Researcher: What are we starting from, and how does it sit?

Modeller: The target is a DUF550 domain-containing protein from Marinobacter sp., and the binder is a 69-residue minibinder. All structures and outcomes here are computed predictions, not measurements.

Researcher: The target sequence is: MKKQSDMDNALNNFQQRCFEWSVETFGIRGPTGPLQHLKSECEEAIENPEDITEFADMFLLLQDAAARAGHKMSSVYNAAIDKHTVNTKRDWPPAGETNDQGFTEHKK

The starting binder is: SEFEELFEYADSLIENGMSEDDIAFNIRSAARVVLRKKIGASSEEQKEEVEEKAEEIVDQVKEDWRKAQ

Co-folded model of the target and the binder:
Amino acid sequence: MKKQSDMDNALNNFQQRCFEWSVETFGIRGPTGPLQHLKSECEEAIENPEDITEFADMFLLLQDAAARAGHKMSSVYNAAIDKHTVNTKRDWPPAGETNDQGFTEHKK
Amino acid sequence: SEFEELFEYADSLIENGMSEDDIAFNIRSAARVVLRKKIGASSEEQKEEVEEKAEEIVDQVKEDWRKAQ
């Protein structure tokens, strides 16, 4: 019942702590810098997907960018839950069929 | 000033259509950083003043948000 509120608080408290450090260190700026850095970090993760710190680095950059854009991380997380629900209810084509309306066949 | 930068930043978030709660949360954090530099944060009295002043800034930003709706 209140486990969702506890999880929201945990996400937001960590984001807030990191954001305050980020603002103190880099100043009051928008999300572009952390997003550009995240692009580079994705390349590192592609090279080393077994290294959990690559994903931790991406998480830190994503949450800083979200904060700088004005989003609480709990809001981002709940939006992802909603998006996943939409995706699970989508009608998928039968196995092996290609969509002739410009959709690619899902391969993985 | 850093306060001018803070309010310009808040205005940009309002223009982008962010929710009142999300803007307030974000601005509270940024305000704390600015206020700690100005007031200090070594004593409990300073920490309390930082929080009080941060809430005053958040209240102003919330009012600005409501006017923009």

Modeller: Binder helix 2 supplies most contacts. Its Asp22, Phe25, Asn26, Ser29 and Val33 meet a target helix running through Asn12 to Glu24 and a loop containing Gly70 and Lys72. Binder Arg32 and Arg36 form salt bridges with target Glu20. From binder helix 1, Leu6 and Tyr9 rest on target Ile28, and Leu13 on Gly70.

Researcher: Tell me whether p.Ile27Val affects binding.

Modeller: Predicted binding improves greatly, making this variant the reference. Neither side chain in this helix 2 position holds a target contact, so the effect is presumably indirect. Binder Asp22 gains a hydrogen bond to the target's Lys72 backbone, and binder Asn26 now meets target Ala67.

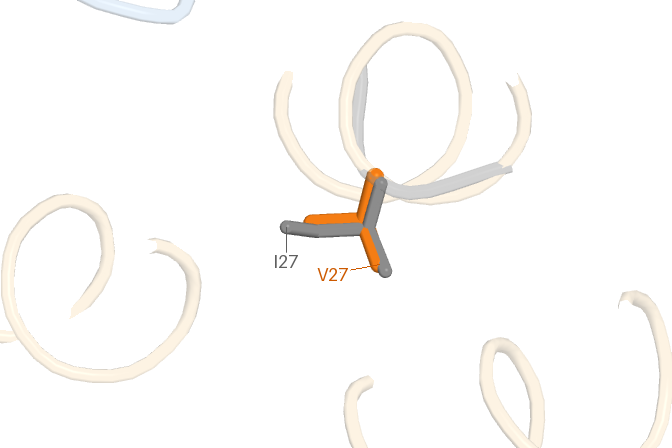
The p.Ile27Val site, with the old side chain gray and the new orange; target residues, blue in other close-ups, are too distant to appear. In every panel, a dashed line is a polar contact in that particular model; the text follows the consensus of the predictions, so the two can differ.

Researcher: Is p.Asp22Pro bad news for binding?

Modeller: Neither good nor bad, by prediction, so the reference stands. Aspartate makes a salt bridge with target Lys72 and hydrogen bonds to its backbone and to Ser75. Proline only leans on Lys72, so those polar links appear dispensable in this variant.

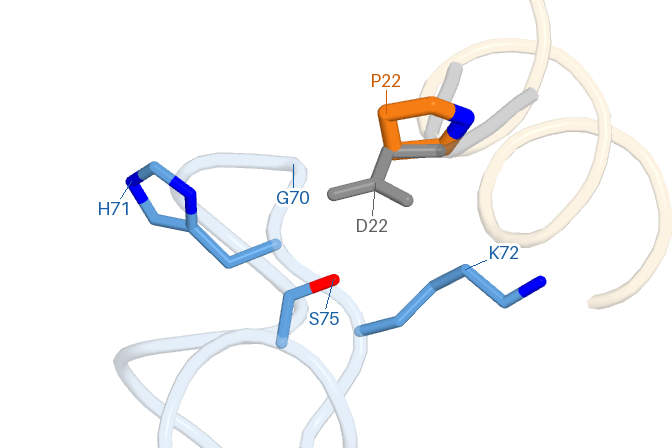
The p.Asp22Pro mutation with target Gly70, His71, Lys72 and Ser75.

Researcher: With p.Glu2Leu, would the complex be more or less stable?

Modeller: About equally stable in the model, and it isn't kept. Charged or hydrophobic, this helix 1 residue only grazes target Ile28.

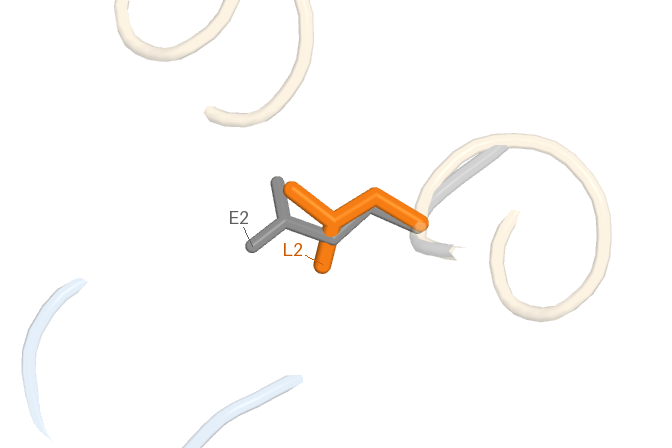
The p.Glu2Leu site, with no target residue near enough to draw.

Researcher: Does p.Val33Lys weaken or strengthen the grip?

Modeller: It weakens the predicted grip sharply and is dropped. Valine nestles against target Glu20, Val23 and Glu24, while the lysine variant has no reliable placement. Despite the nearby acids, a long, charged chain probably fits poorly here.

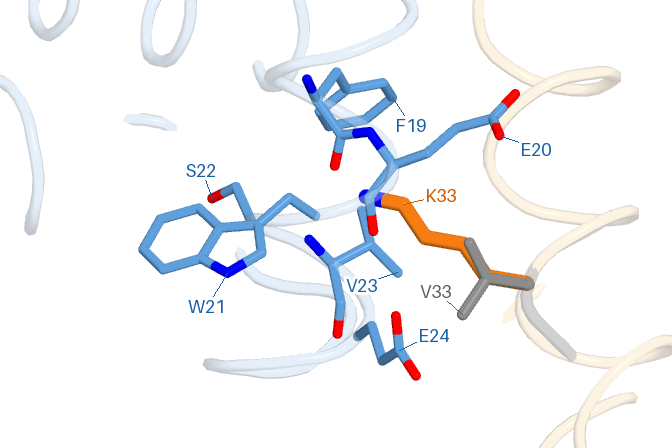
The p.Val33Lys variant laid onto the earlier pose, near target Glu20, Val23 and Glu24.

Researcher: Could p.Ser29Gly boost affinity?

Modeller: Yes, predicted affinity rises, and this becomes the reference. Serine presses on target Phe19 and Glu20, whereas glycine just brushes Gln16 and Glu20. The backbone of binder Phe25 gains a hydrogen bond to Gln16, suggesting that removing the side chain lets the helices settle together.

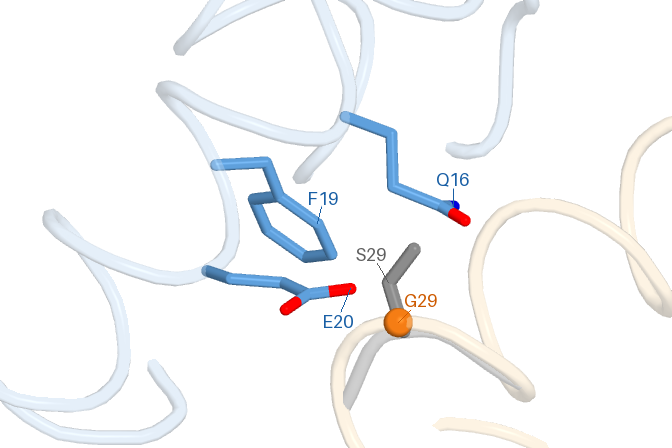
The p.Ser29Gly mutation with target Gln16, Phe19 and Glu20.

Researcher: Does p.Val33Asn affect binding?

Modeller: Predicted binding weakens greatly, so valine stays. Its contacts with target Glu20, Val23 and Glu24 give way to an uncertain pose. Asparagine is close to valine in size, so polarity or shape may be the trouble.

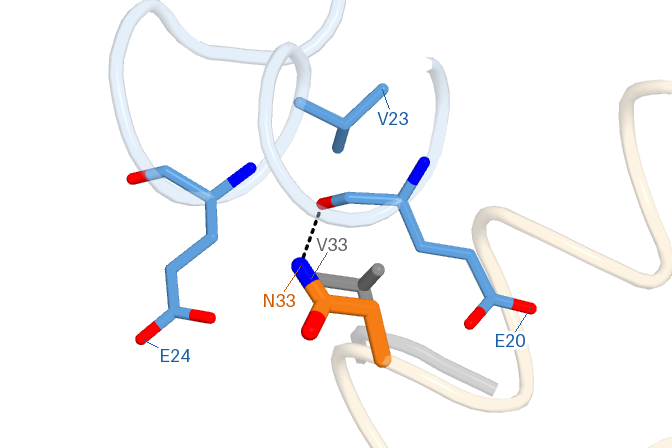
The p.Val33Asn mutation with target Glu20, Val23 and Glu24.

Researcher: Is p.Asp22Val bad news?

Modeller: Yes, very bad for predicted binding, and it is discarded. Valine cannot reproduce aspartate's bonds to target Lys72 and Ser75, and no dependable pose emerges. Yet proline gives up those bonds harmlessly, so their loss alone doesn't explain this.

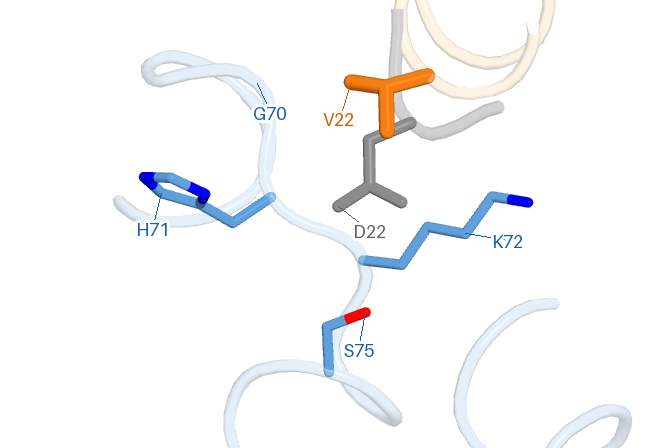
The p.Asp22Val mutation with target Gly70, His71, Lys72 and Ser75.

Researcher: Would p.Met18Ile make the complex more or less stable?

Modeller: More stable, as modelled, and it joins the reference. In the loop between binder helices 1 and 2, methionine touches target Gly70 and His71, but isoleucine only Gly70. Binder Tyr9 now reaches target Phe19, so the shorter, branched residue may help seat helix 1.

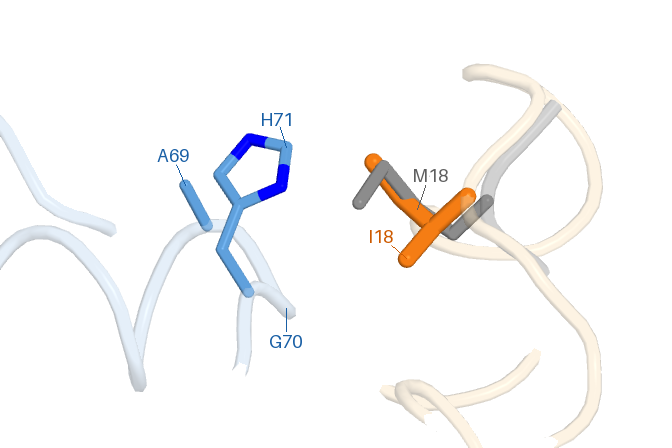
The p.Met18Ile mutation with target Ala69, Gly70 and His71.

Researcher: Does p.Leu13Ala weaken or strengthen the grip?

Modeller: Neither, the computed grip is essentially unchanged, and leucine stays. Leucine covers target Ala69 and Gly70, while alanine skims Ala69. Other changes may balance out: binder Glu5 gains target Ile28, binder Tyr9 loses target Phe19, and binder Asn26 trades packing against Gly70 for a hydrogen bond to the target's His71 backbone.

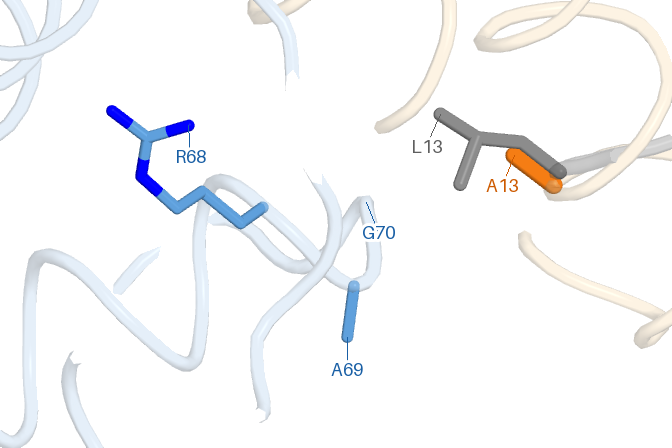
The p.Leu13Ala mutation with target Arg68, Ala69 and Gly70.

Researcher: Could p.Glu2Asp boost affinity?

Modeller: No, predicted affinity stays level, and the reference holds. The shorter acid has the same marginal contact with target Ile28.

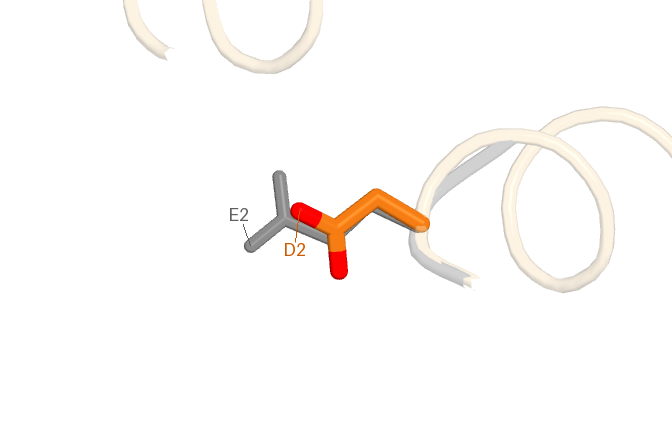
The p.Glu2Asp site, with no target residue in drawing range.

Researcher: Tell me whether p.Glu5Gln affects binding.

Modeller: The prediction shows no real change, so it isn't adopted. Neutral glutamine in helix 1 lies more fully against target Ile28 than glutamate does, without evident benefit.

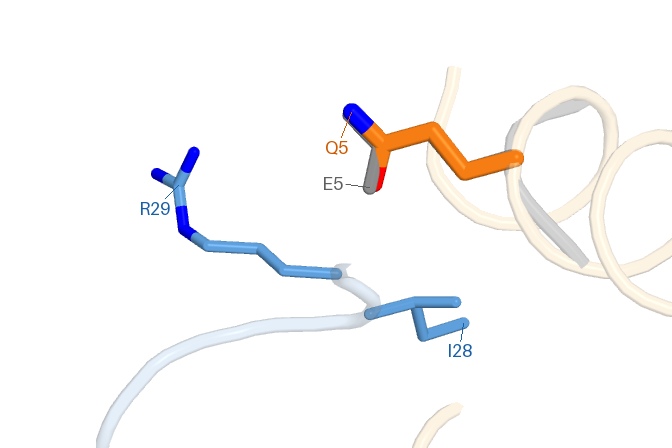
The p.Glu5Gln mutation with target Ile28 and Arg29.

Researcher: Is p.Val33His bad news?

Modeller: Yes, predicted binding falls steeply, and valine remains. Histidine keeps target Val23 and Glu24 but exchanges Glu20 for Ile28, which binder Leu6 loses. With lysine and asparagine, this suggests a spot suited to a compact nonpolar residue.

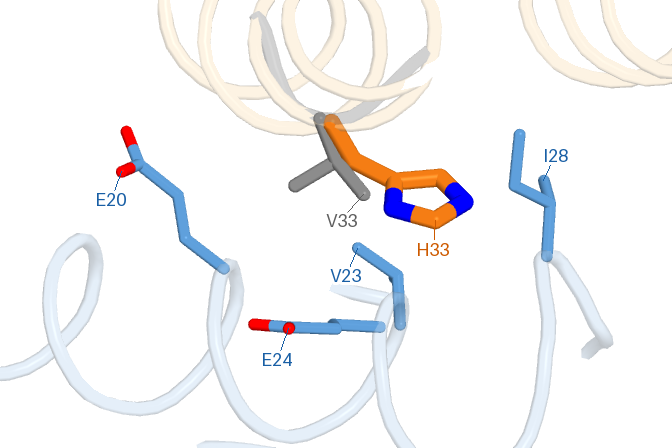
The p.Val33His mutation with target Glu20, Val23, Glu24 and Ile28.

Researcher: Would the complex be more or less stable with p.Ile23Tyr in the binder?

Modeller: Less stable, the model predicts, so it is set aside. Both residues in this helix 2 position scarcely reach target Gly70, leaving the decline unexplained by contacts.

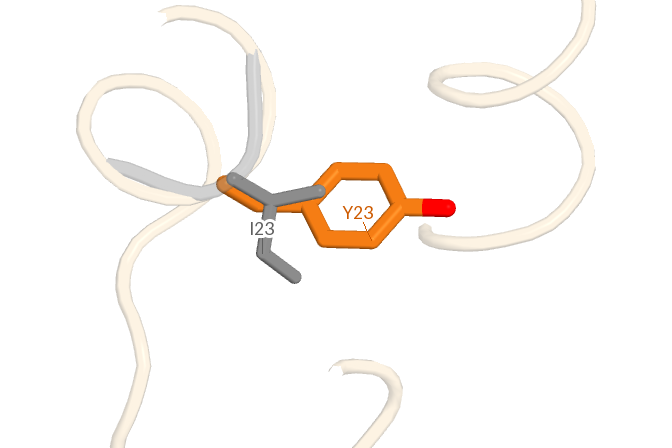
The binder's p.Ile23Tyr site, with no target residue close enough to show.

Researcher: Does the binder's p.Ile23Val weaken or strengthen the grip?

Modeller: Neither, by prediction, and isoleucine stays. The faint contact with target Gly70 persists. Perhaps the binder's own packing accommodates a small aliphatic residue more easily than a ring.

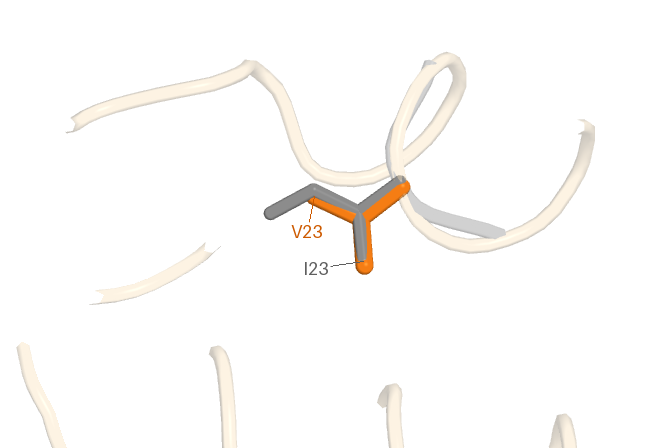
The binder's p.Ile23Val site, with no target residue drawn.

Researcher: Could p.Phe25Leu boost affinity?

Modeller: No, predicted affinity drops, so phenylalanine is retained. Leucine still meets target Asn12, Gln16 and Lys72, but the backbone hydrogen bond to Gln16 goes. Binder Arg32 also loses its bond to Gln16, although binder Asn26 gains one, and binder Tyr9 leaves target Phe19. The broad ring may hold this arrangement better.

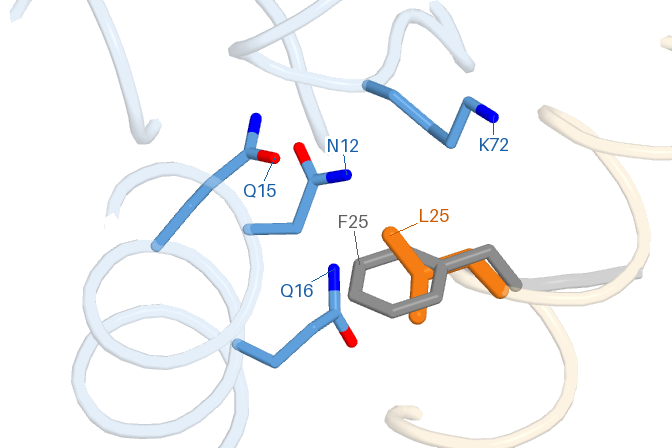
The p.Phe25Leu mutation with target Asn12, Gln15, Gln16 and Lys72.

Researcher: Does p.Asn26Thr affect binding?

Modeller: Modelled binding weakens, and asparagine stays. Threonine preserves contact with target Ala67 and Gly70 but lacks the hydrogen bond to Gly70's backbone, probably for want of reach. Binder Tyr9 and Arg32 also lose their links to target Phe19 and Gln16, respectively.

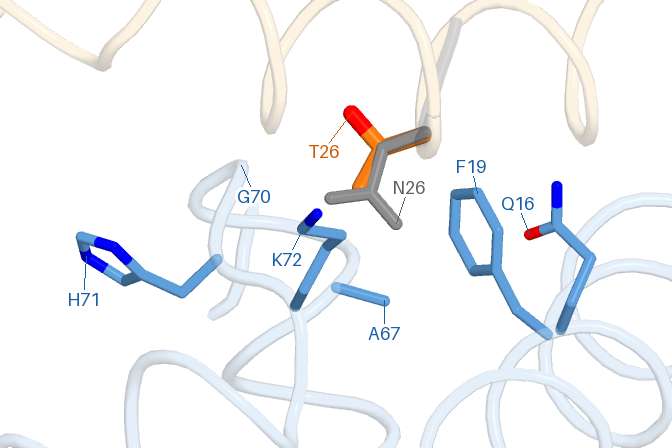
The p.Asn26Thr mutation with target Ala67, Gly70 and neighbouring residues.

Researcher: Is p.Asn26Ser bad news?

Modeller: Yes, predicted binding declines, leaving the reference unchanged. Serine hydrogen-bonds to the target's Ala67 backbone instead of Gly70's, and the same Tyr9 and Arg32 links vanish. New contacts from binder Tyr9, Phe25 and Ala30 don't compensate. Both variants suggest that asparagine's longer amide suits this loop.

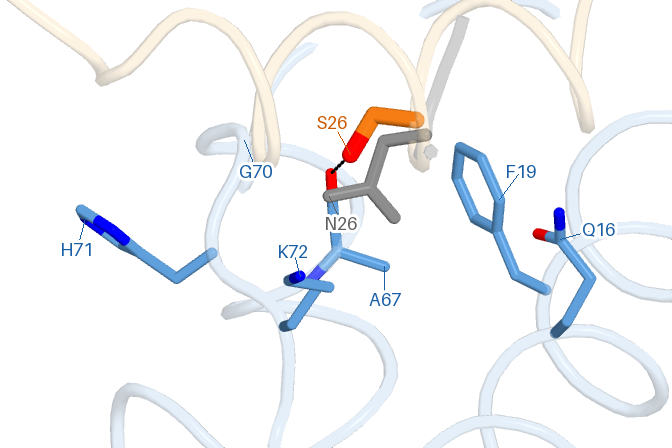
The p.Asn26Ser mutation with target Ala67, Gly70 and neighbouring residues.

Researcher: With p.Leu13Phe, would the complex be more or less stable?

Modeller: Less stable, as computed, so it isn't kept. Phenylalanine adds target Arg68 to leucine's contacts with Ala69 and Gly70. Since alanine is tolerated, excess bulk is a plausible cause.

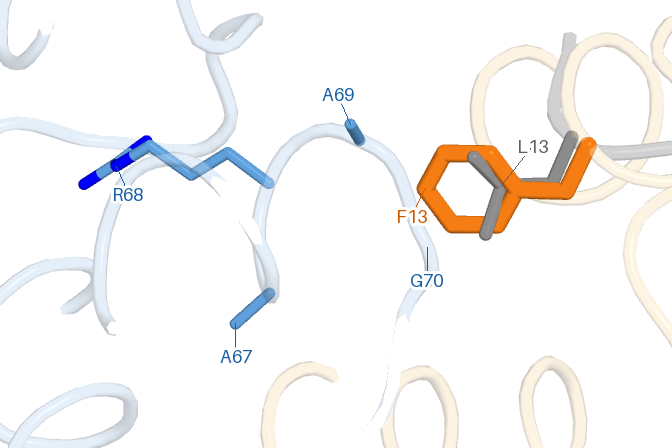
The p.Leu13Phe mutation with target Ala67, Arg68, Ala69 and Gly70.

Researcher: Does p.Gly29His weaken or strengthen the grip?

Modeller: It greatly weakens the predicted grip, and glycine stays. Where glycine hardly touches target Gln16 and Glu20, histidine contacts both and hydrogen-bonds to Glu20. Binder Asn26 gains a bond to Gln16, but binder Phe25 and Arg32 lose theirs, and binder Tyr9 loses target Phe19. The ring probably wedges the surfaces apart.

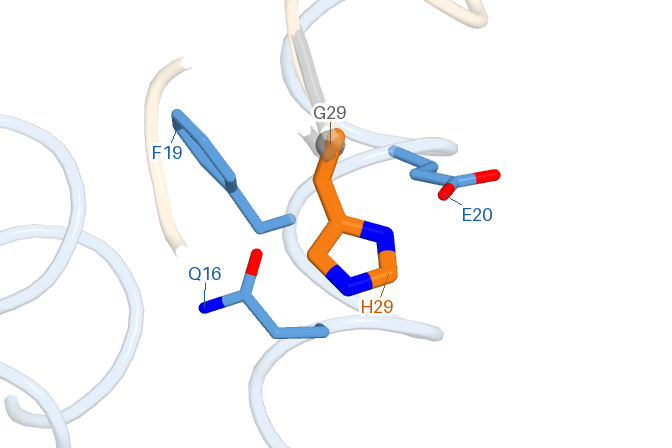
The p.Gly29His mutation with target Gln16, Phe19 and Glu20.

Researcher: Which design is best overall?

Modeller: The one carrying p.Met18Ile, p.Ile27Val and p.Ser29Gly, predicted to bind far better than the start, with a confidently modelled interface.

Its sequence is: SEFEELFEYADSLIENGISEDDIAFNVRGAARVVLRKKIGASSEEQKEEVEEKAEEIVDQVKEDWRKAQ

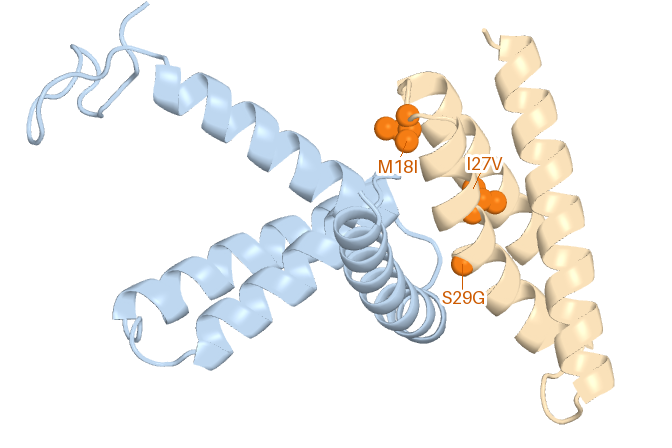
The final complex, with the target pale blue, the binder pale orange and the changed side chains as orange spheres.

Researcher: What does this target want from a binder?

Modeller: The predictions favor a closely seated helix 2: glycine at binder position 29 facing target Gln16 and Glu20, compact nonpolar Val33 against target Val23, aromatic Phe25 beside target Gln16 and Lys72, and Asn26's amide at the target's Gly70 backbone. Binder Val27 and Ile18 are preferred, apparently for indirect reasons, and position 22 accepts aspartate or proline.

Binder Arg32 and Arg36 pair with target Glu20, while binder Leu6 and Tyr9 cover target Ile28, though no variant tests them. Binder positions 2 and 5 are indifferent to the changes tried. The predictions argue against rings at binder positions 13, 23 and 29, polar or bulky residues at 33, shorter side chains at 25 and 26, and valine at 22.